# Shaping a minibinder for a bromodomain-containing protein

The target is a bromodomain-containing protein from Neocallimastigaceae.

Target sequence: MIWNDIANHRYGPVFLNPVKVEDAPDYYDIIKKPMDLNSIKQRVKDGIITNTIEFHRDVMLMCTNSLMYNQEDSEVYPMALEMKEHADHEIKNLRMYENRRQQRNTTTSKQPSAGTVRRRISVNSTHEDK

Starting minibinder: NIEELKKEIERLKRLIKKIIRVKKNAEGFYDWQLEQFGESGGRLIRDAIINAERVKKKVIKRLKEVEEELREAEAQ

In silico complex, binder last:
């Protein structure tokens, strides 16, 4: 599960839960679309996040919120930058894999594979192919 | 009192600096978010920029009010 790869990063605990108001009293005035790893997990379970692109967007929103809110010389800013780079890399790799699988399936369905040894398709789908 | 007003002025000035920084950082992410996620990604950042500007204006207004209160208190 790609979520586990992100949460198990060394800075994953920083982003696991929502920002506490006592830690940053102005946070929710400034950041109107907060996001954290546990909220993302719940949004997947609830069917709000339904594909890898939506997952990617929400993870990047989580990281970008931190990079917008914290100044560059703060302790959290470099942690958020490293998390953004890590998560972006991992999720982009998954999207590339999914795209190759979809493209290969599309290419396979366009090729005249009837002449190759794909008997299950040629024989069992004769009702539709004829 | 005067000391409380001075402390509030410094707090508001620090908050304004933070909001300016937030807006600048958000502006830096707009093109990337738009490229990665289209309008939905761009809108997220644009709304953050608009909100940061709205909050900054409110804090500046409050700062001017507190500065006037301080001037009045010092004139007594």
């Amino acid at each position: 599960m790609i979520w586990n790869d992100i949460a198990n990063h060394r800075y994953g605990p920083v982003f696991l839960n929502p920002v506490k108001v006592e830690d940053a009293p102005d946070y929710y005035d400034i950041i109107k679309k907060p996001m954290d790893l546990n909220s993302i997990k719940q949004r997947v379970k609830d069917g709000i996040i339904t594909n890898t692109i939506e997952f990617h967007r929400d993870v990047m929103l989580m990281c970008t919120n931190s990079l917008m809110y914290n100044q560059e010389d703060s302790e959290v800013y470099p942690m958020a930058l490293e998390m953004k780079e890590h998560a972006d890399h991992e999720i982009k790799n998954l999207r590339m894999y999914e795209n190759r699988r979809q493209q290969r399936n599309t290419t396979t369905s366009k090729q005249p594979s009837a002449g190759t040894v794909r008997r299950r398709i040629s024989v069992n789908s004769t009702h539709e192919d004829k | 009192n005067i000391e409380e007003l001075k402390k509030e002025i410094e707090r508001l000035k620090r908050l304004i600096k933070k909001i300016i920084r937030v807006k600048k950082n958000a502006e830096g992410f707009y093109d990337w978010q738009l490229e990665q996620f289209g309008e939905s990604g761009g809108r997220l950042i644009r709304d953050a920029i608009i909100n940061a500007e709205r909050v900054k204006k409110k804090v500046i207004k409050r700062l001017k009010e507190v500065e006037e209160e301080l001037r009045e208190a010092e004139a007594q």

Every structure and every effect on binding described here is predicted by computation, not measured.

## Binder helix 1, around Phe29 and Phe37

The first mutant combines R21D, F29I, Q36H and F37Y, and ranks far lower than the starting design, our initial template. In the template, binder Phe29 rests on target Thr64, Leu67 and Met68, and binder Phe37 on target His56, Arg57 and Met60. Binder Arg21 touches target Gln71, while binder Gln36 hydrogen-bonds to target Lys92. The mutant has no reliable placement, so its new contacts are unknown.

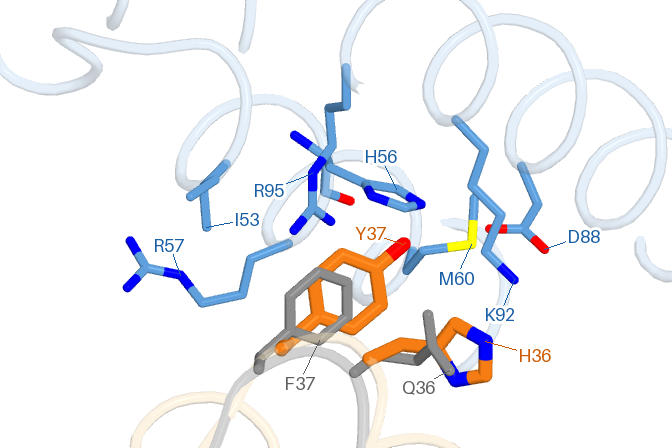
F37Y and Q36H, laid onto the template's pose near target His56, Arg57, Met60 and Lys92, with old side chains gray, new ones orange and target residues blue. Only one of the repeated predictions is pictured each time, with dashes for its possible hydrogen bonds; only those that persist from model to model count as bonds in the text.

F29W, Q36W, F37Q and R54M together come out far behind in the prediction. Replacing binder Arg54 removes a positive charge near target Lys32, but any relief is apparently outweighed by the other changes. No convincing complex emerges.

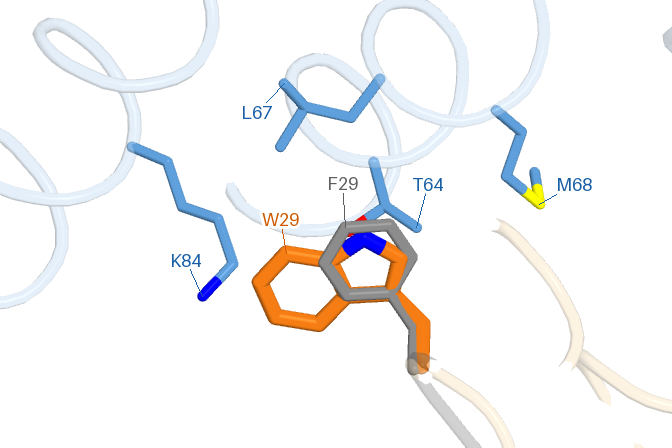
F29W, laid onto the template's pose beside target Thr64, Leu67, Met68 and Lys84.

With N25V, Q33I, Q36E and F37W, the design ranks far lower. Its pose is uncertain, but valine and isoleucine cannot make the side-chain hydrogen bonds that link binder Asn25 to the target backbone at Leu67 and Met68, and binder Gln33 to target Thr64.

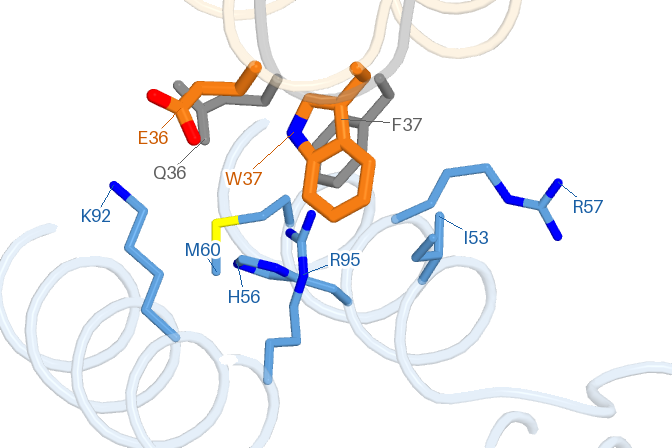
F37W and Q36E near target His56, Arg57, Met60 and Lys92.

The set V22I, N25V, W32R and F37N is predicted to impair binding severely. It enlarges binder Val22, which sits against target Ile30 and Met68, and removes both binder rings that cover target Met60. Losing that nonpolar cover may matter, though there is no dependable pose to check.

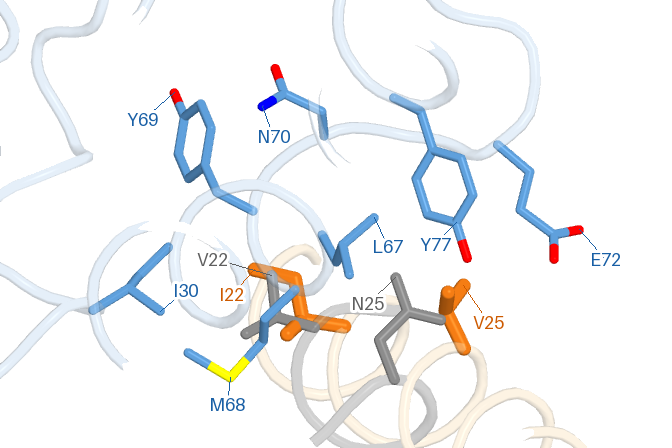
V22I and N25V near target Ile30, Leu67 and Met68.

Pairing N1S with F29W puts the mutant far behind in the prediction. Binder position 1 makes no lasting contact either way. The larger ring at position 29 keeps target Thr64 and Leu67 and reaches Leu81 and Lys84, but leaves Met68, which may be a poor trade in this template.

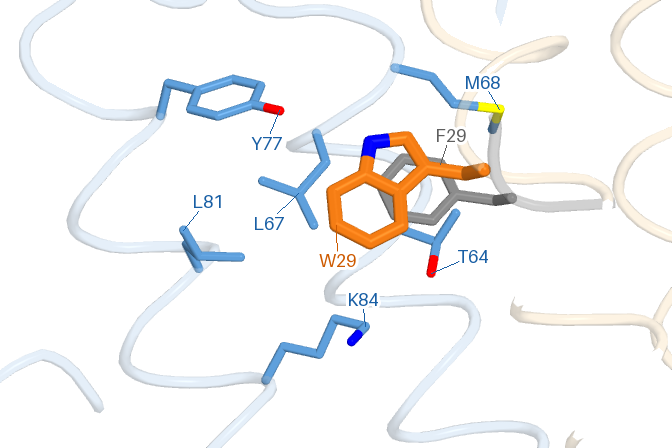
F29W among target Thr64, Leu67, Met68, Leu81 and Lys84.

R21E with F37Q ranks far lower. One mutation reverses a charge beside target Gln71, the other removes the ring lying on target His56, Arg57 and Met60, and the mutant cannot be placed reliably. Every mutant lacking binder Phe37 has had that problem, suggesting that the ring matters, although it never changes alone.

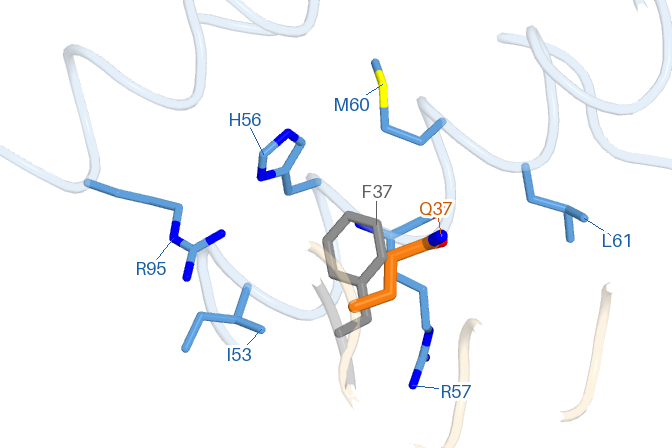
F37Q, laid onto the template's pose near target His56, Arg57 and Met60.

## Around the target's Lys32 and Glu72 loops

N25K, L44I, N51F and A52L together are predicted to improve binding, and this mutant becomes the template. Binder Lys25 hydrogen-bonds to the target backbone, now at Leu67 and Asn70, and adds a salt bridge to target Glu72 that neutral asparagine could not make.

On binder helix 2, Ile44 keeps target Arg57 and exchanges Lys33 for nonpolar Leu61. Binder Phe51 gives up asparagine's hydrogen bonds to lie across target Asp29, Ile30 and Lys32, and binder Leu52 newly reaches Ile30. Both the charge pair and the added nonpolar packing could contribute.

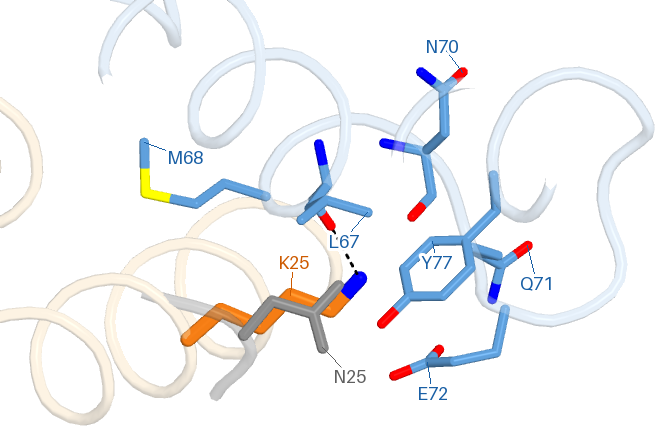
N25K beside target Leu67, Met68, Asn70 and Glu72.

A mutant carrying A26I, I44E, A48I and F51W comes out far behind in the prediction. Binder Ala26 and Ala48 only graze target Met68 and Lys32, respectively. Three larger side chains, plus a charge where binder Ile44 met target Leu61, may spoil the fit, but the pose is too uncertain to tell.

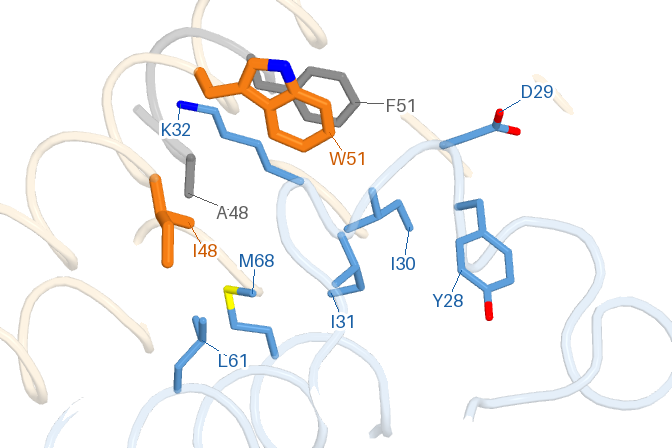
F51W and A48I near target Asp29, Ile30, Ile31 and Lys32.

D47N with V55A ranks higher, and both mutations join the template. Binder Asn47 leans on target Lys32 as the aspartate did, and binder Ala55 skims target Asp29 as the valine did. The contacts do not explain the gain.

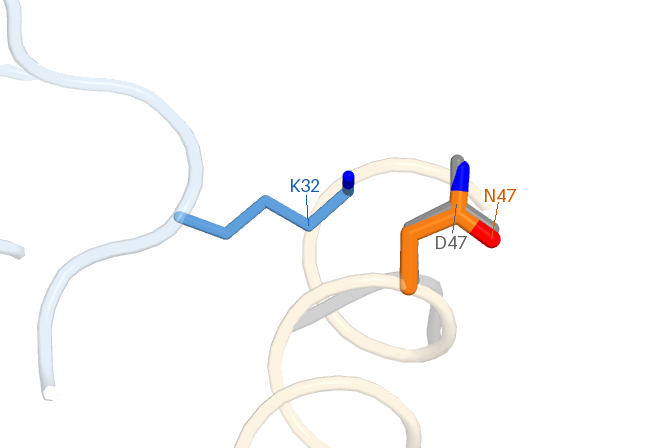
D47N beside target Lys32.

## The target helix from Met60 to Met68

Combining F29W, Q33F, E39D and R62E brings the design out ahead in the prediction, and all four are carried forward. Binder Gln33 had only a light touch on target Met60, Leu61 and Thr64, whereas Phe33 settles against this largely nonpolar patch. Binder positions 39 and 62 make no stable target contact.

Binder Trp29 now reaches target Lys84 while keeping Thr64, Leu67 and Met68. Since F29W also appears in two much poorer mutants, its value probably depends on the surrounding residues.

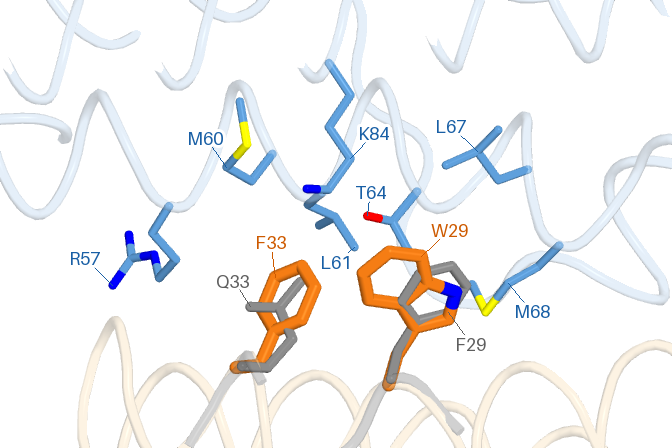
F29W and Q33F against target Met60, Leu61, Thr64, Leu67, Met68 and Lys84.

K18H, F33D, I44M and F51Q are predicted to impair binding greatly. In the template, binder Lys18 forms a salt bridge with target Asp26 and a hydrogen bond with target Tyr69, a role poorly suited to shorter, mostly neutral histidine. Two interface rings also give way to polar groups. With no trustworthy pose, these remain possible causes.

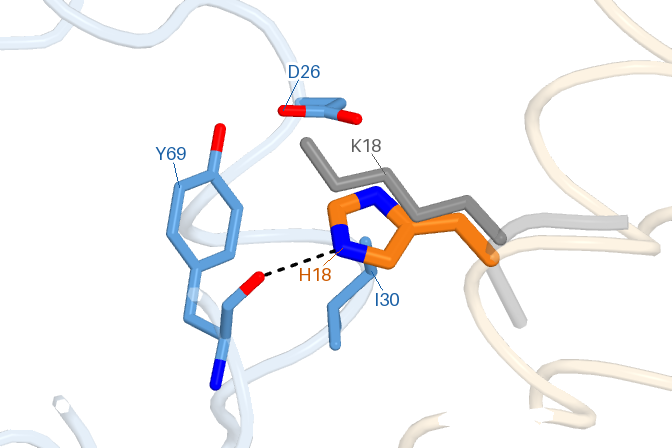
K18H near target Asp26, Ile30 and Tyr69.

The combination A26L, I44T, N47G and L52F ranks far lower. Binder Leu26 presses on target Met68 and binder Phe52 stays on target Ile30, but binder Thr44 loses target Arg57 and Gly47 has no lasting partner. Binder Lys18 also lets go of target Tyr69, and binder Lys25 loses its salt bridge, hinting that the mutations shift the wider fit.

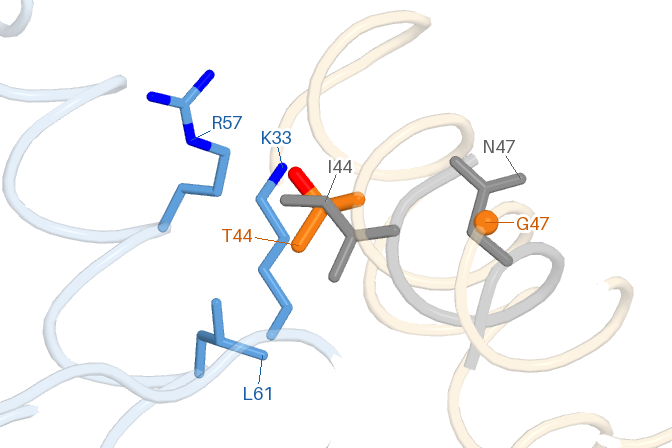
I44T and N47G near target Lys33, Arg57 and Leu61.

A26E with F33P falls far behind in the prediction. Binder Glu26 meets target Met68, but Pro33 loses the ring's hold on target Met60, Leu61 and Thr64. Proline also lacks the backbone NH that a helix uses for hydrogen bonding, so it may distort binder helix 1.

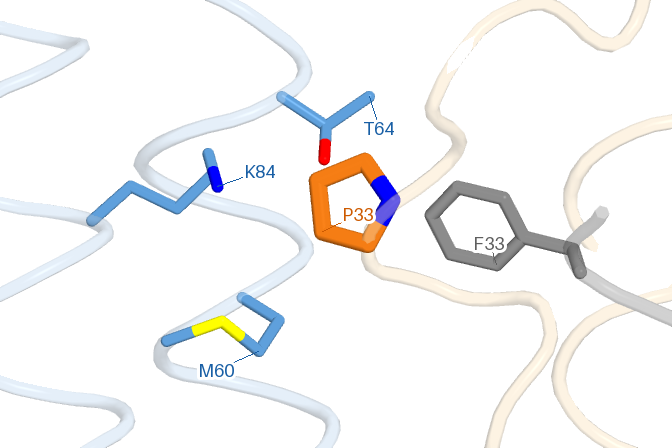
F33P near target Met60, Thr64 and Lys84, with the old binder laid onto the new pose.

## Binder positions 32, 44 and 48

W32Y and A48E leave the ranking about unchanged, and the template stays. Binder Tyr32 keeps target Met60 and trades contact with Lys84 for a hydrogen bond to Asp88. Binder Glu48 reaches target Ile31 and hydrogen-bonds to the Lys32 backbone. New hydrogen bonds need not bring a gain, perhaps because they replace bonds to water.

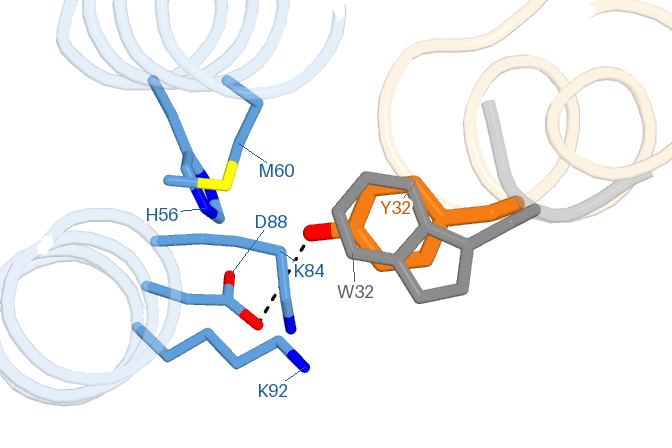
W32Y near target Met60, Lys84 and Asp88.

D31E, R43K, A48S and L63K come out roughly level in the prediction and are not kept. Binder Ser48 brushes target Lys32 just as alanine does, and the other three positions have no persistent target contact before or after.

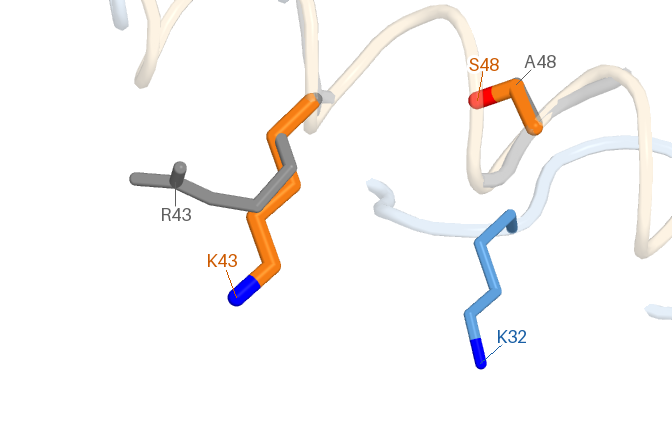
R43K and A48S, shown with target Lys32.

A26E paired with I44T is predicted to impair binding. Binder Glu26 sets a charged side chain against nonpolar target Met68, while the smaller binder Thr44 keeps target Leu61 but loses Arg57. Binder Phe51 also slips off target Ile31. Either mutation could be responsible, and the steeper drops in earlier mutants containing them suggest that their companions there added harm.

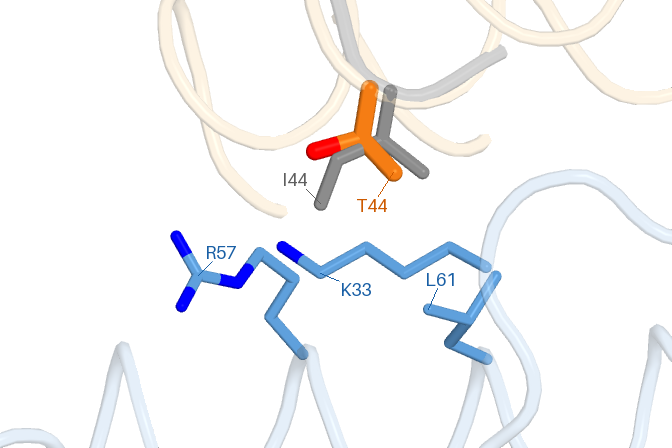
I44T beside target Lys33, Arg57 and Leu61.

With R43K, A48S, K56L and A75K, the mutant ranks about the same as the template, which is retained. Binder position 48 keeps its faint contact with target Lys32, and the other three do not steadily engage the target.

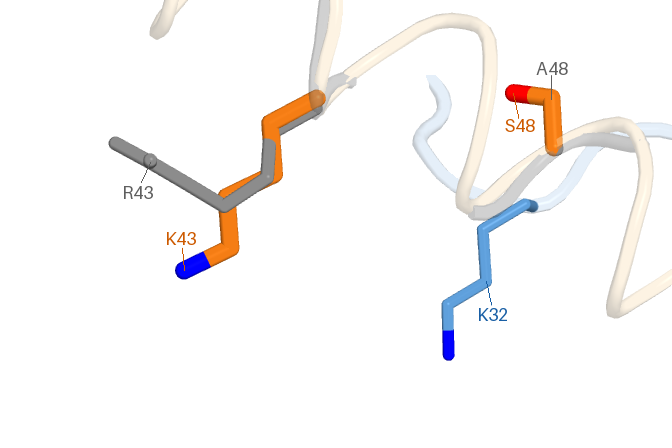
R43K and A48S in the region of target Lys32.

## What the target wants from a binder

The best design carries N25K, F29W, Q33F, E39D, L44I, D47N, N51F, A52L, V55A and R62E. It ranks far higher than the start, and its interface is predicted with confidence.

Final sequence: NIEELKKEIERLKRLIKKIIRVKKKAEGWYDWFLEQFGDSGGRIIRNAIIFLERAKKKVIKELKEVEEELREAEAQ

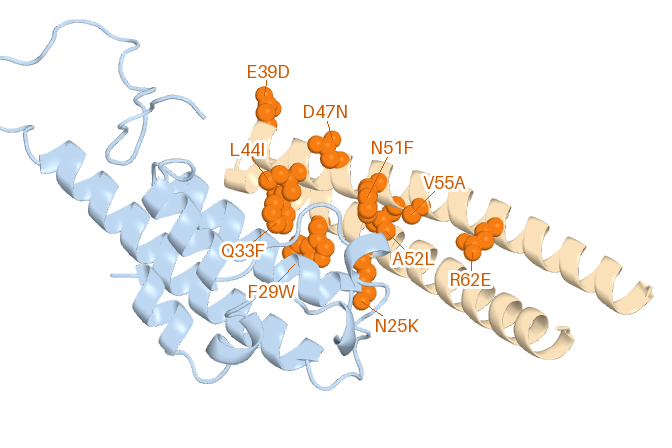
The final complex, with the target pale blue, the binder pale orange and side chains that differ from the start as orange spheres.

The predictions favor an aromatic face on binder helix 1, with Trp29, Trp32, Phe33 and Phe37 covering the target helix from His56 to Met68. Tyrosine appears acceptable at position 32, and tryptophan at 29 is favored only in the later setting that includes Phe33. Nonpolar side chains extend this surface: binder Ile44 against target Arg57 and Leu61, and binder Val22, Phe51 and Leu52 around target Ile30. Long, positive side chains suit binder positions 18 and 25, where lysines pair with target Asp26 and Glu72.

The predictions disfavor mutants that replace binder Phe37, put proline or aspartate at 33, put threonine or glutamate at 44, or enlarge Ala26, while serine or glutamate at 48 appears tolerated. Because every mutant changes several residues, each of these single-position preferences is an inference.